Antibody Fv variants against a bacterial peptidase A2 domain-containing protein

Target sequence: MNLYIDKKNHPHIKLTVFLSSKPLIVDCYVDTGFSGGISLPADLHSHFKQDAYTIQDFEIGDGSTFSSDVYKIKVQYGQTSKYLTLIFTPSPDILVGIEFLTGFKFTLDLKNFKIQLE

Starting Fv: VH: EVQLVQSGAEVKKPGSSVKVSCKASGYSIRYDYISWVRQAPGQGLEWMGEILLYLDLIYYAQKFQGRVTITADESTSTAYMELSSLRSEDTAVYYCARLHILTPLGYYWGQGTLVTVSS VL: NFMLTQPHSVSESPGKTVTISCTRSSGGIINDYVQWYQQRPGSAPTTVIYRGSKRASGVPDRFSGSIDSSSNSASLTISGLKTEDEADYYCQSIDIPTYALVFGGGTKLTVL

The two are predicted to dock like this:
């Protein structure tokens, strides 16, 4: 199931992320408060051997910002491929943000527990 | 440079099971794909399956589905492949190979484990 | 589900160049997911090329890899052939829907 609402009512999407010599399917927490593309846990950062694309400020839900090294990565959802920014954060969650959602109609209905991405 | 050390050769009877180990001493395998590949005498390489502990992913080749079980123990940095219901055609050298999910250096292979199935 | 087809054997003289082909039967060949392995008799395979064209550590620059999207194939080229290059060579790719590793049938290289 590539798109679902978890037991805590959080929206999730499974994306194919094109890393290394092999693609990786990751289960992403959909976070509309995250302005970037994808975040991975920071403990993976030391294993990442690509040069940073740039440094960018990101806004979080309380209005505060942080700066991070930014990388570019290819992702796929169904038949759609996108190049997204990738950052590493202290969160143990894998997040997908507004950059990915842009261009889709994303529907989260917590009354009827329905989720769609068109 | 991390070396994979596999368990020793085994001789098995048809219908039994074998469990081969693959250890990466001093190296966490949490972020590595660990693949199992076998090679029958005089034959090519045949993928059996793989595990990635970080995401709790286990994949099996369709040919071996139901007969192969792949596990790993992060605390000992050891992966295992168990093949059940052995037949004479399962006689082969069994290899483990690792690929880090983020490092673009390609697979590193263990030394191989010969499993001979004979009546 | 696809197959990778390699010639069964190739031979060439020391100092010459050989190219080993690896043709994918269906779906597009993807450069980043192509590996090449060398296997000498009685030994485990070793990676010589990963991600289609990148040499593994310690592999001489006379080994090179490439793909050709129009023929849906990968190639391993070994120039300046040496007798120690005599081995079996396997290409490998990935079936993305199933994550299965798919190996070519292997090519025996003889250096005469």

The site on the target, a peptidase A2 domain-containing protein, comprised a strand-loop-strand stretch from Phe18 to Ile25 and a helical patch with Asp43, Leu44 and His47, followed by Phe48 and Lys49. Antibody residues are marked VH or VL and numbered sequentially along each chain; unmarked residues belong to the target. Each mutant was compared with the parent, the best design up to that point. All structures, gains, losses and ties were computed, not measured.

In the mutant with VH Tyr31Phe and VL Tyr33Ala, predicted recognition was about equal to the parent's, and neither swap was kept. VH Phe31 lacked the hydroxyl that had bonded to Asp43. VL Ala33 still touched Pro23 but no longer reached Phe18, Ser21 or Lys22. Its CDR-L1 neighbours VL Ile30 and VL Asp32 picked up Phe18, which may have compensated.

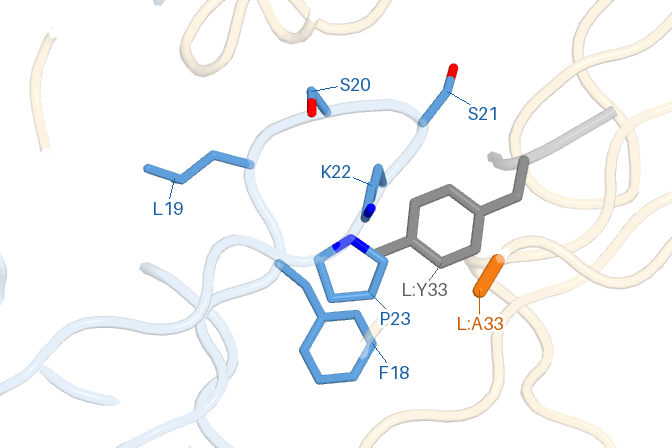
VL Tyr33Ala beside target Phe18 to Pro23, with the old side chain gray, the new one orange and target residues blue. Dashes in these pictures mark polar contacts in a single prediction; a bond that most other predictions lack is treated as absent in the text.

For VH Leu99Val with VH Thr103Pro, predicted affinity was compromised. In CDR-H3, VH Leu99 had rested against Ser21, while VH Thr103 only grazed the target. The mutant could not be placed reliably, so its contacts were unknown. A shorter side chain or proline's restricted backbone may have unsettled the loop.

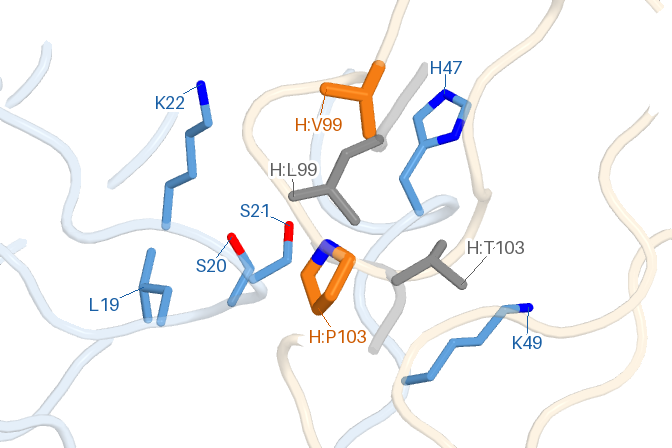
VH Thr103Pro and VH Leu99Val near target Leu19 to Lys22, His47 and Lys49.

VH Tyr33Phe and VH Thr103Gln were tried together; modelled binding rose, and this mutant became the parent. VH Phe33 in CDR-H1 gave up a hydrogen bond to the Pro23 backbone but kept Lys22 and added nonpolar contact with Leu24. The longer VH Gln103 reached Lys49. Elsewhere, the VH Leu105 backbone bonded to Ser21 and VH Tyr31 lost its bond to Asp43. Either swap could have supplied the gain.

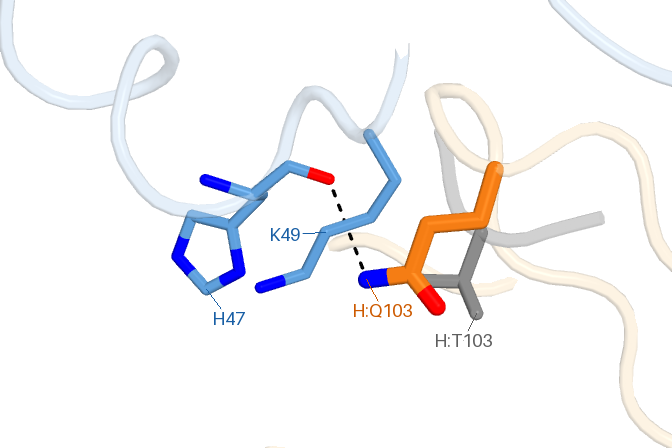
VH Thr103Gln with target His47 and Lys49.

The affinity of the VH Glu50Asn, VH Leu99Asp mutant was estimated to be far below the parent's. VH Glu50 had formed a salt bridge with Lys22, and VH Leu99 had lain against Ser21 and Lys22. No dependable structure emerged, but neutral asparagine cannot form that bridge, and aspartate may have been costly to bury.

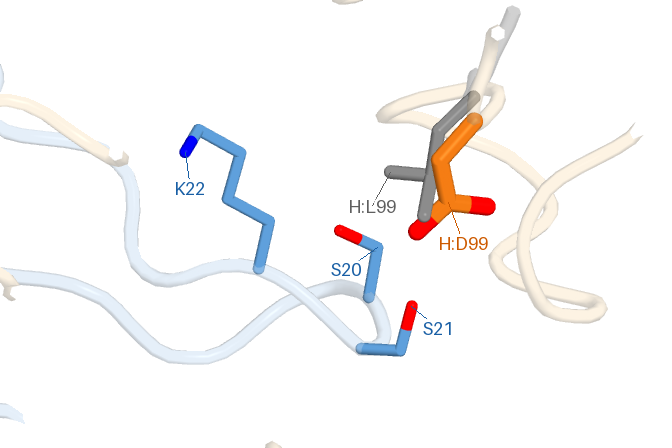
VH Leu99Asp, overlaid on the parent's pose, with target Ser20, Ser21 and Lys22.

Against the parent, VH Tyr31Val with VL Tyr99Gln won on predicted binding, and both were carried forward. VH Val31 largely withdrew from Leu44 and His47. In CDR-L3, VL Gln99 bonded to the backbone of Pro23 where tyrosine had used that of Ile25, and stayed against Leu24 and Ile25. New hydrogen bonds also joined VH Tyr54 to Asp43 and the VH Ile101 backbone to Ser21, so the benefit may have been partly indirect.

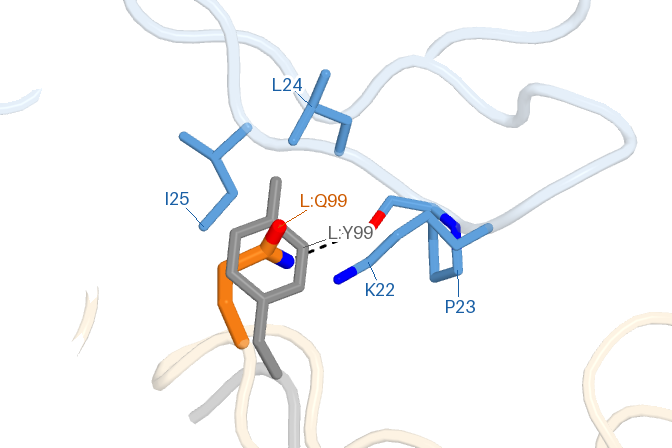
VL Tyr99Gln along target Lys22 to Ile25.

VH Tyr54Phe seemed to hurt modelled binding. This CDR-H2 ring still met Pro41 and Leu44, but without its hydroxyl it neither bonded to nor touched Asp43. Losing that residue was a plausible cause.

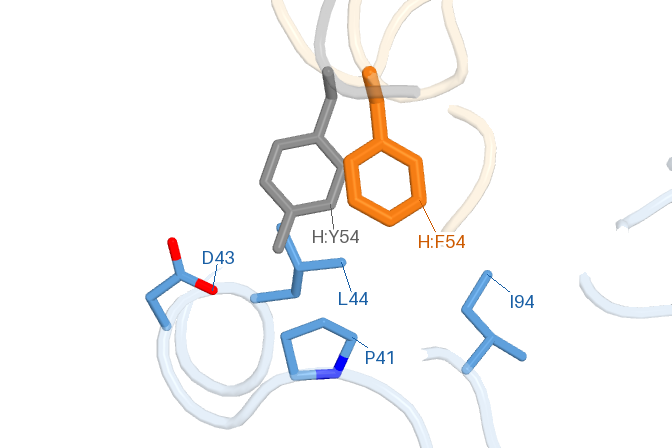
VH Tyr54Phe among target Pro41, Asp43, Leu44 and Ile94.

In the mutant with VH Tyr54Asn and VL Gln99Tyr, predicted recognition was far poorer than in the parent. VH Asn54 kept a hydrogen bond to Asp43 but lost the ring's packing against Pro41 and Asp43. VL Tyr99 bonded to Lys22 instead of the Pro23 backbone and left Leu24. The bond to Asp43 evidently could not rescue this pair.

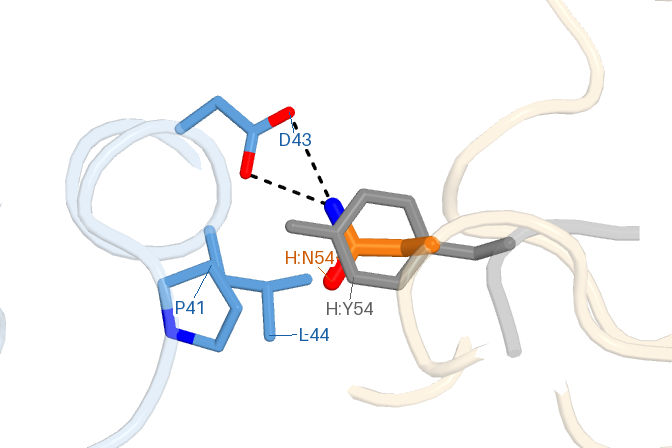
VH Tyr54Asn facing target Pro41, Asp43 and Leu44.

For VH Leu99Glu with VH Leu102Tyr, computed affinity was severely compromised. VH Glu99 fell away from Ser21 and Lys22, and VH Tyr102 held Leu44 and Phe48 but lost His47. The VH Ile101 backbone bond to Ser21 also went. More polar side chains may have fitted these leucine sites poorly, though their effects were not separated.

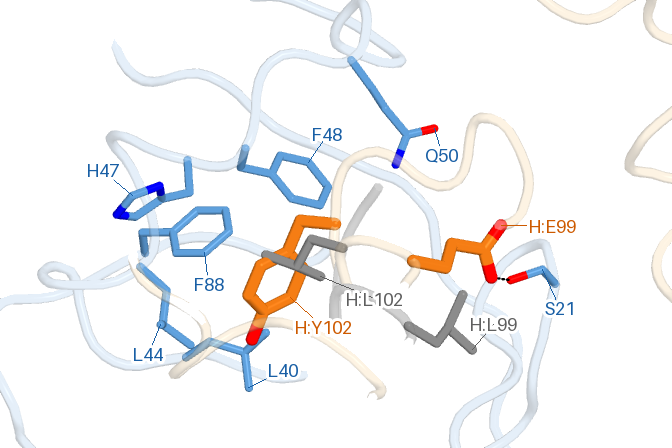
VH Leu102Tyr and VH Leu99Glu with target residues including Ser21, Leu44, His47 and Phe48.

VH Leu99Phe and VH Pro104Ala were tried together; modelled binding dropped sharply. VH Phe99 touched the same residues as leucine, while VH Ala104 only brushed Ser20 and Ser21, where proline had sat closely. The bonds from VH Ile101 to Ser21 and VL Gln99 to Pro23 disappeared. Extra bulk or lost rigidity may have shifted CDR-H3.

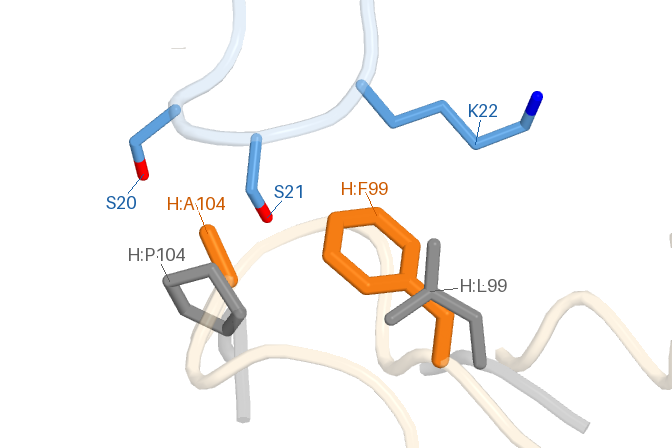
VH Leu99Phe and VH Pro104Ala beside target Ser20, Ser21 and Lys22.

The affinity of VH Tyr54Ile was estimated to be close to that of the parent, which was retained. Isoleucine made no hydrogen bond but lay against Asp43 and Leu44, while VH Leu55 took over Pro41 and the VH His100 backbone bonded to Ser21. The hydroxyl thus looked dispensable. Packing against Asp43, which phenylalanine and asparagine lacked, may have mattered more.

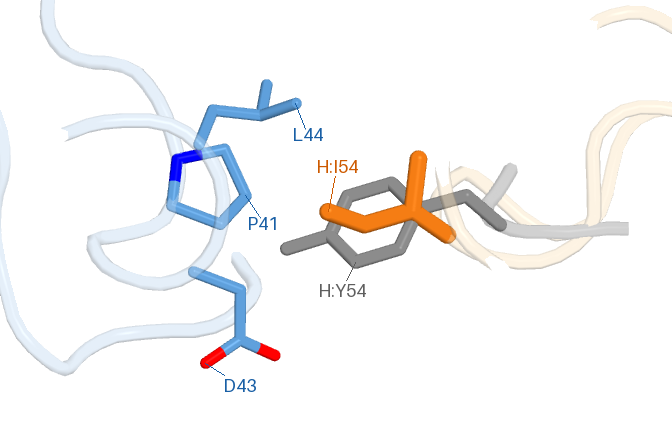
VH Tyr54Ile facing target Pro41, Asp43 and Leu44.

Against the parent, VH Ile101Phe came out ahead on predicted binding and was kept. The backbone bond to Ser21 survived, and the ring added contact with Leu19 and Leu44, probably burying nonpolar surface between the target's loop and helix. VH Gln103 also gained a bond to the His47 backbone, and VL Tyr33 reached Ser21.

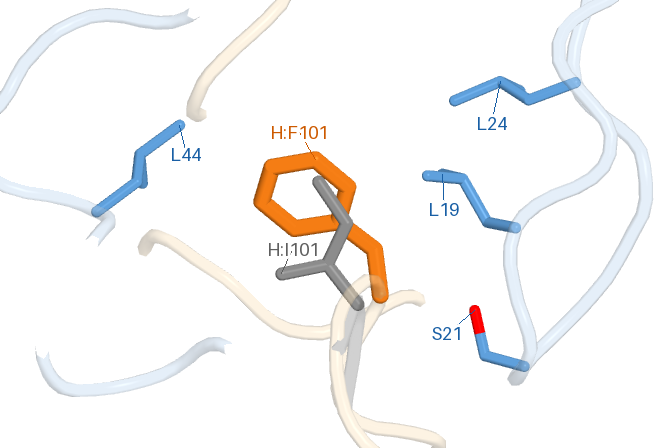
VH Ile101Phe among target Leu19, Ser21, Leu24 and Leu44.

VH Pro104Asp with VL Gln99Tyr seemed to hurt modelled binding badly. Yet VH Asp104 added hydrogen bonds to Ser21, and VL Tyr99 spread along Lys22 to Ile25 with further backbone bonds. The contacts did not readily explain so large a fall, although the bonds from VH Phe101 to Ser21 and VL Tyr33 to Leu19 were lost.

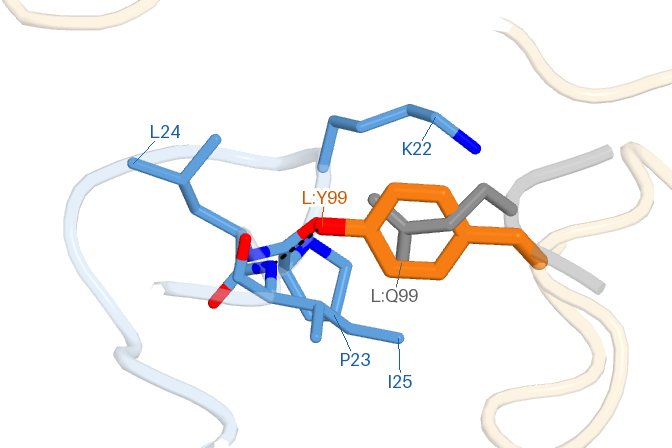
VL Gln99Tyr along target Lys22 to Ile25.

In the mutant with VH Leu57Thr and VH Phe101Leu, predicted recognition was much poorer than in the parent. VH Thr57 lost leucine's contact with Leu24. VH Leu101 kept Leu19 but missed Leu44, and its backbone bond moved from Ser21 to Ser20. VL Tyr33 also let go of Leu19 and Ser21. The smaller side chains probably left the target's leucines less well covered.

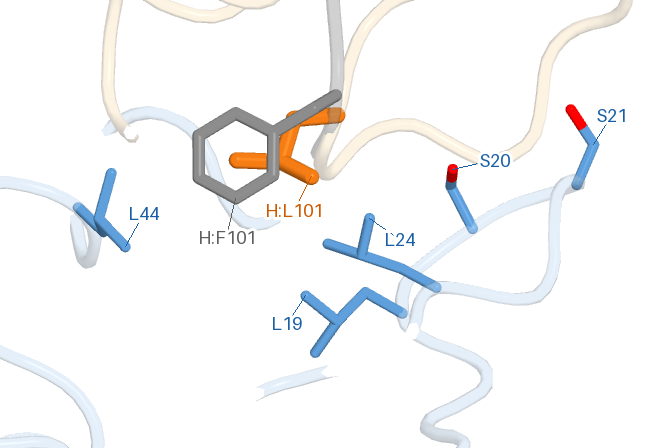
VH Phe101Leu with target Leu19 to Ser21, Leu24 and Leu44.

For VH Leu102Tyr with VL Ile96Trp, expected affinity was heavily reduced. Tyrosine shifted from Leu44 and His47 toward Lys49 and Gln50, and VH His100 lost its hold on His47. VL Trp96 traded Phe18 for Gln76. Both mutants with VH Tyr102 lost that position's contact with His47, suggesting a poor fit, though neither tested it alone.

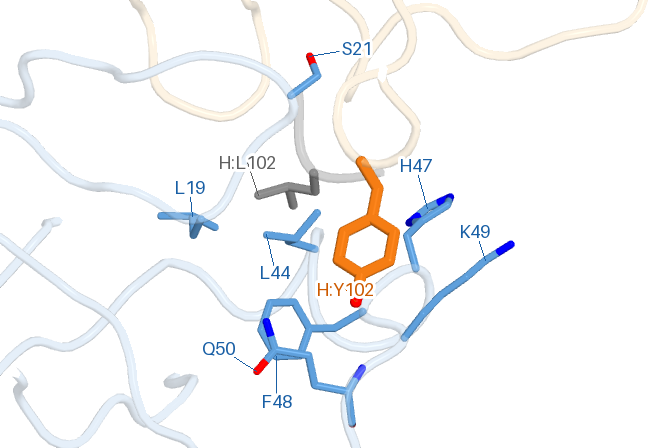
VH Leu102Tyr with target residues including Leu44 and His47 to Gln50.

Against the parent, VH Phe101Ile with VL Pro97Ser lost by a wide margin on predicted binding. Isoleucine touched Leu19 and Leu24 but gave up Leu44 and the backbone bond to Ser21, consistent with the earlier preference for phenylalanine. VL position 97 only skimmed Ile25 with either residue, so any effect there may have come through loop shape.

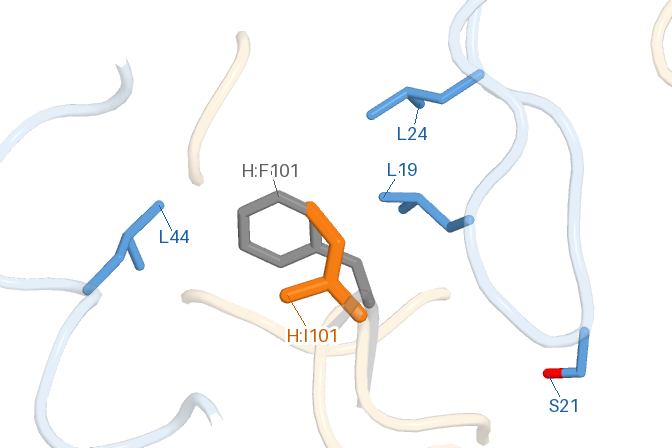
VH Phe101Ile among target Leu19, Ser21, Leu24 and Leu44.

VH Phe33Trp with VH Tyr59Phe appeared to weaken computed binding. Tryptophan met Lys22 and Leu24 as phenylalanine had, and VH Phe59 lost only faint contact with Leu24 and Ile25. These contacts explained little, but VL Gln99 also came off Leu24 and Ile25, perhaps through local rearrangement.

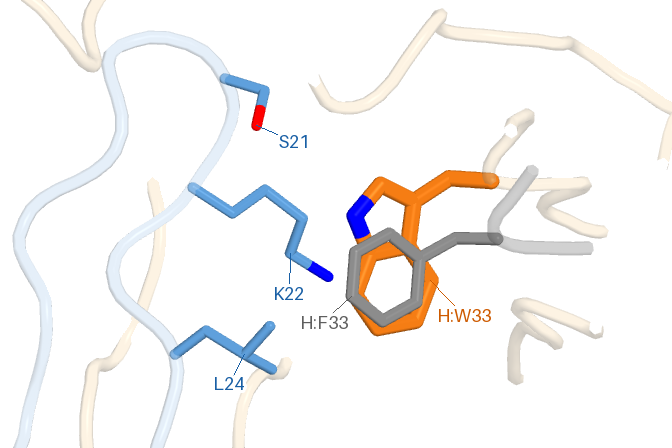
VH Phe33Trp beside target Ser21, Lys22 and Leu24.

In the mutant with VH Leu57Phe and VL Tyr33Lys, predicted recognition was poorer than in the parent. VH Phe57 preserved the Leu24 contact. VL Tyr33 had lain across Phe18, Leu19 and Ser21 to Pro23, bonding to the Phe18 and Leu19 backbones, whereas the flexible, charged lysine found no lasting partner. That loss may have contributed, although alanine there had been tolerated in an earlier pairing.

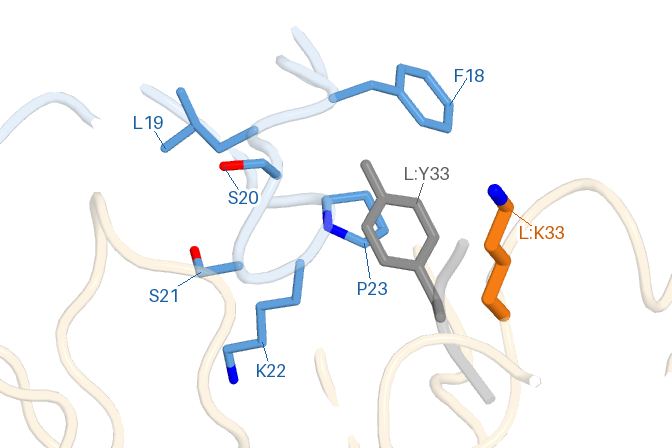
VL Tyr33Lys beside target Phe18 to Pro23.

The best design overall carried VH Tyr31Val, VH Tyr33Phe, VH Ile101Phe, VH Thr103Gln and VL Tyr99Gln. Its predicted binding was far better than the starting Fv's, and its interface was modelled with confidence.

Final Fv: VH: EVQLVQSGAEVKKPGSSVKVSCKASGYSIRVDFISWVRQAPGQGLEWMGEILLYLDLIYYAQKFQGRVTITADESTSTAYMELSSLRSEDTAVYYCARLHFLQPLGYYWGQGTLVTVSS VL: NFMLTQPHSVSESPGKTVTISCTRSSGGIINDYVQWYQQRPGSAPTTVIYRGSKRASGVPDRFSGSIDSSSNSASLTISGLKTEDEADYYCQSIDIPTQALVFGGGTKLTVL

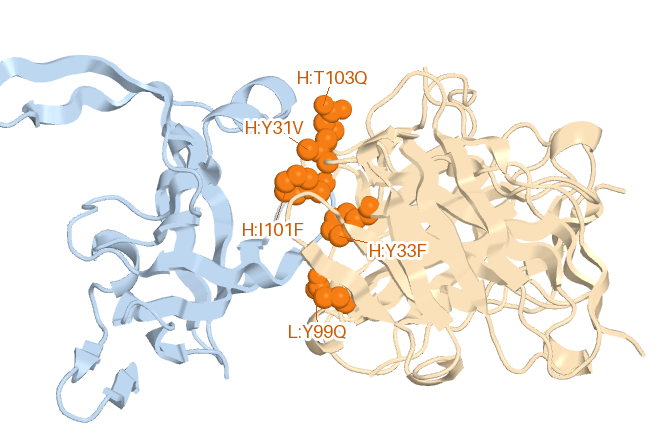
The whole final complex, with the target pale blue, the Fv pale orange and side chains that differ from the start as orange spheres.

The predictions favored well-fitted nonpolar cover for the target's leucines and helix. The clearest case was phenylalanine at VH 101, spanning Leu19 and Leu44, the only gain traced to a single swap. Alongside it, VH Leu102 sat on Leu44, His47 and Phe48, and VH Phe33 and VH Leu57 on Leu24. VH Leu99 and VH Pro104 lined the loop's serines, and VL Ile96 met Phe18 and Pro23.

The favored polar contacts were an acid at VH 50 for Lys22, VH His100 and VH Gln103 for His47, and VL Tyr33 and VL Gln99 for the target's backbone. VH 54 accepted tyrosine or isoleucine, both packed against Asp43, but did worse with phenylalanine. On the weaker evidence of paired swaps, the predictions argued against acids at VH 99, tyrosine at VH 102 or VL 99, replacing VH Pro104, and removing the charge opposite Lys22. Extra hydrogen bonds alone were no guarantee of better predicted binding.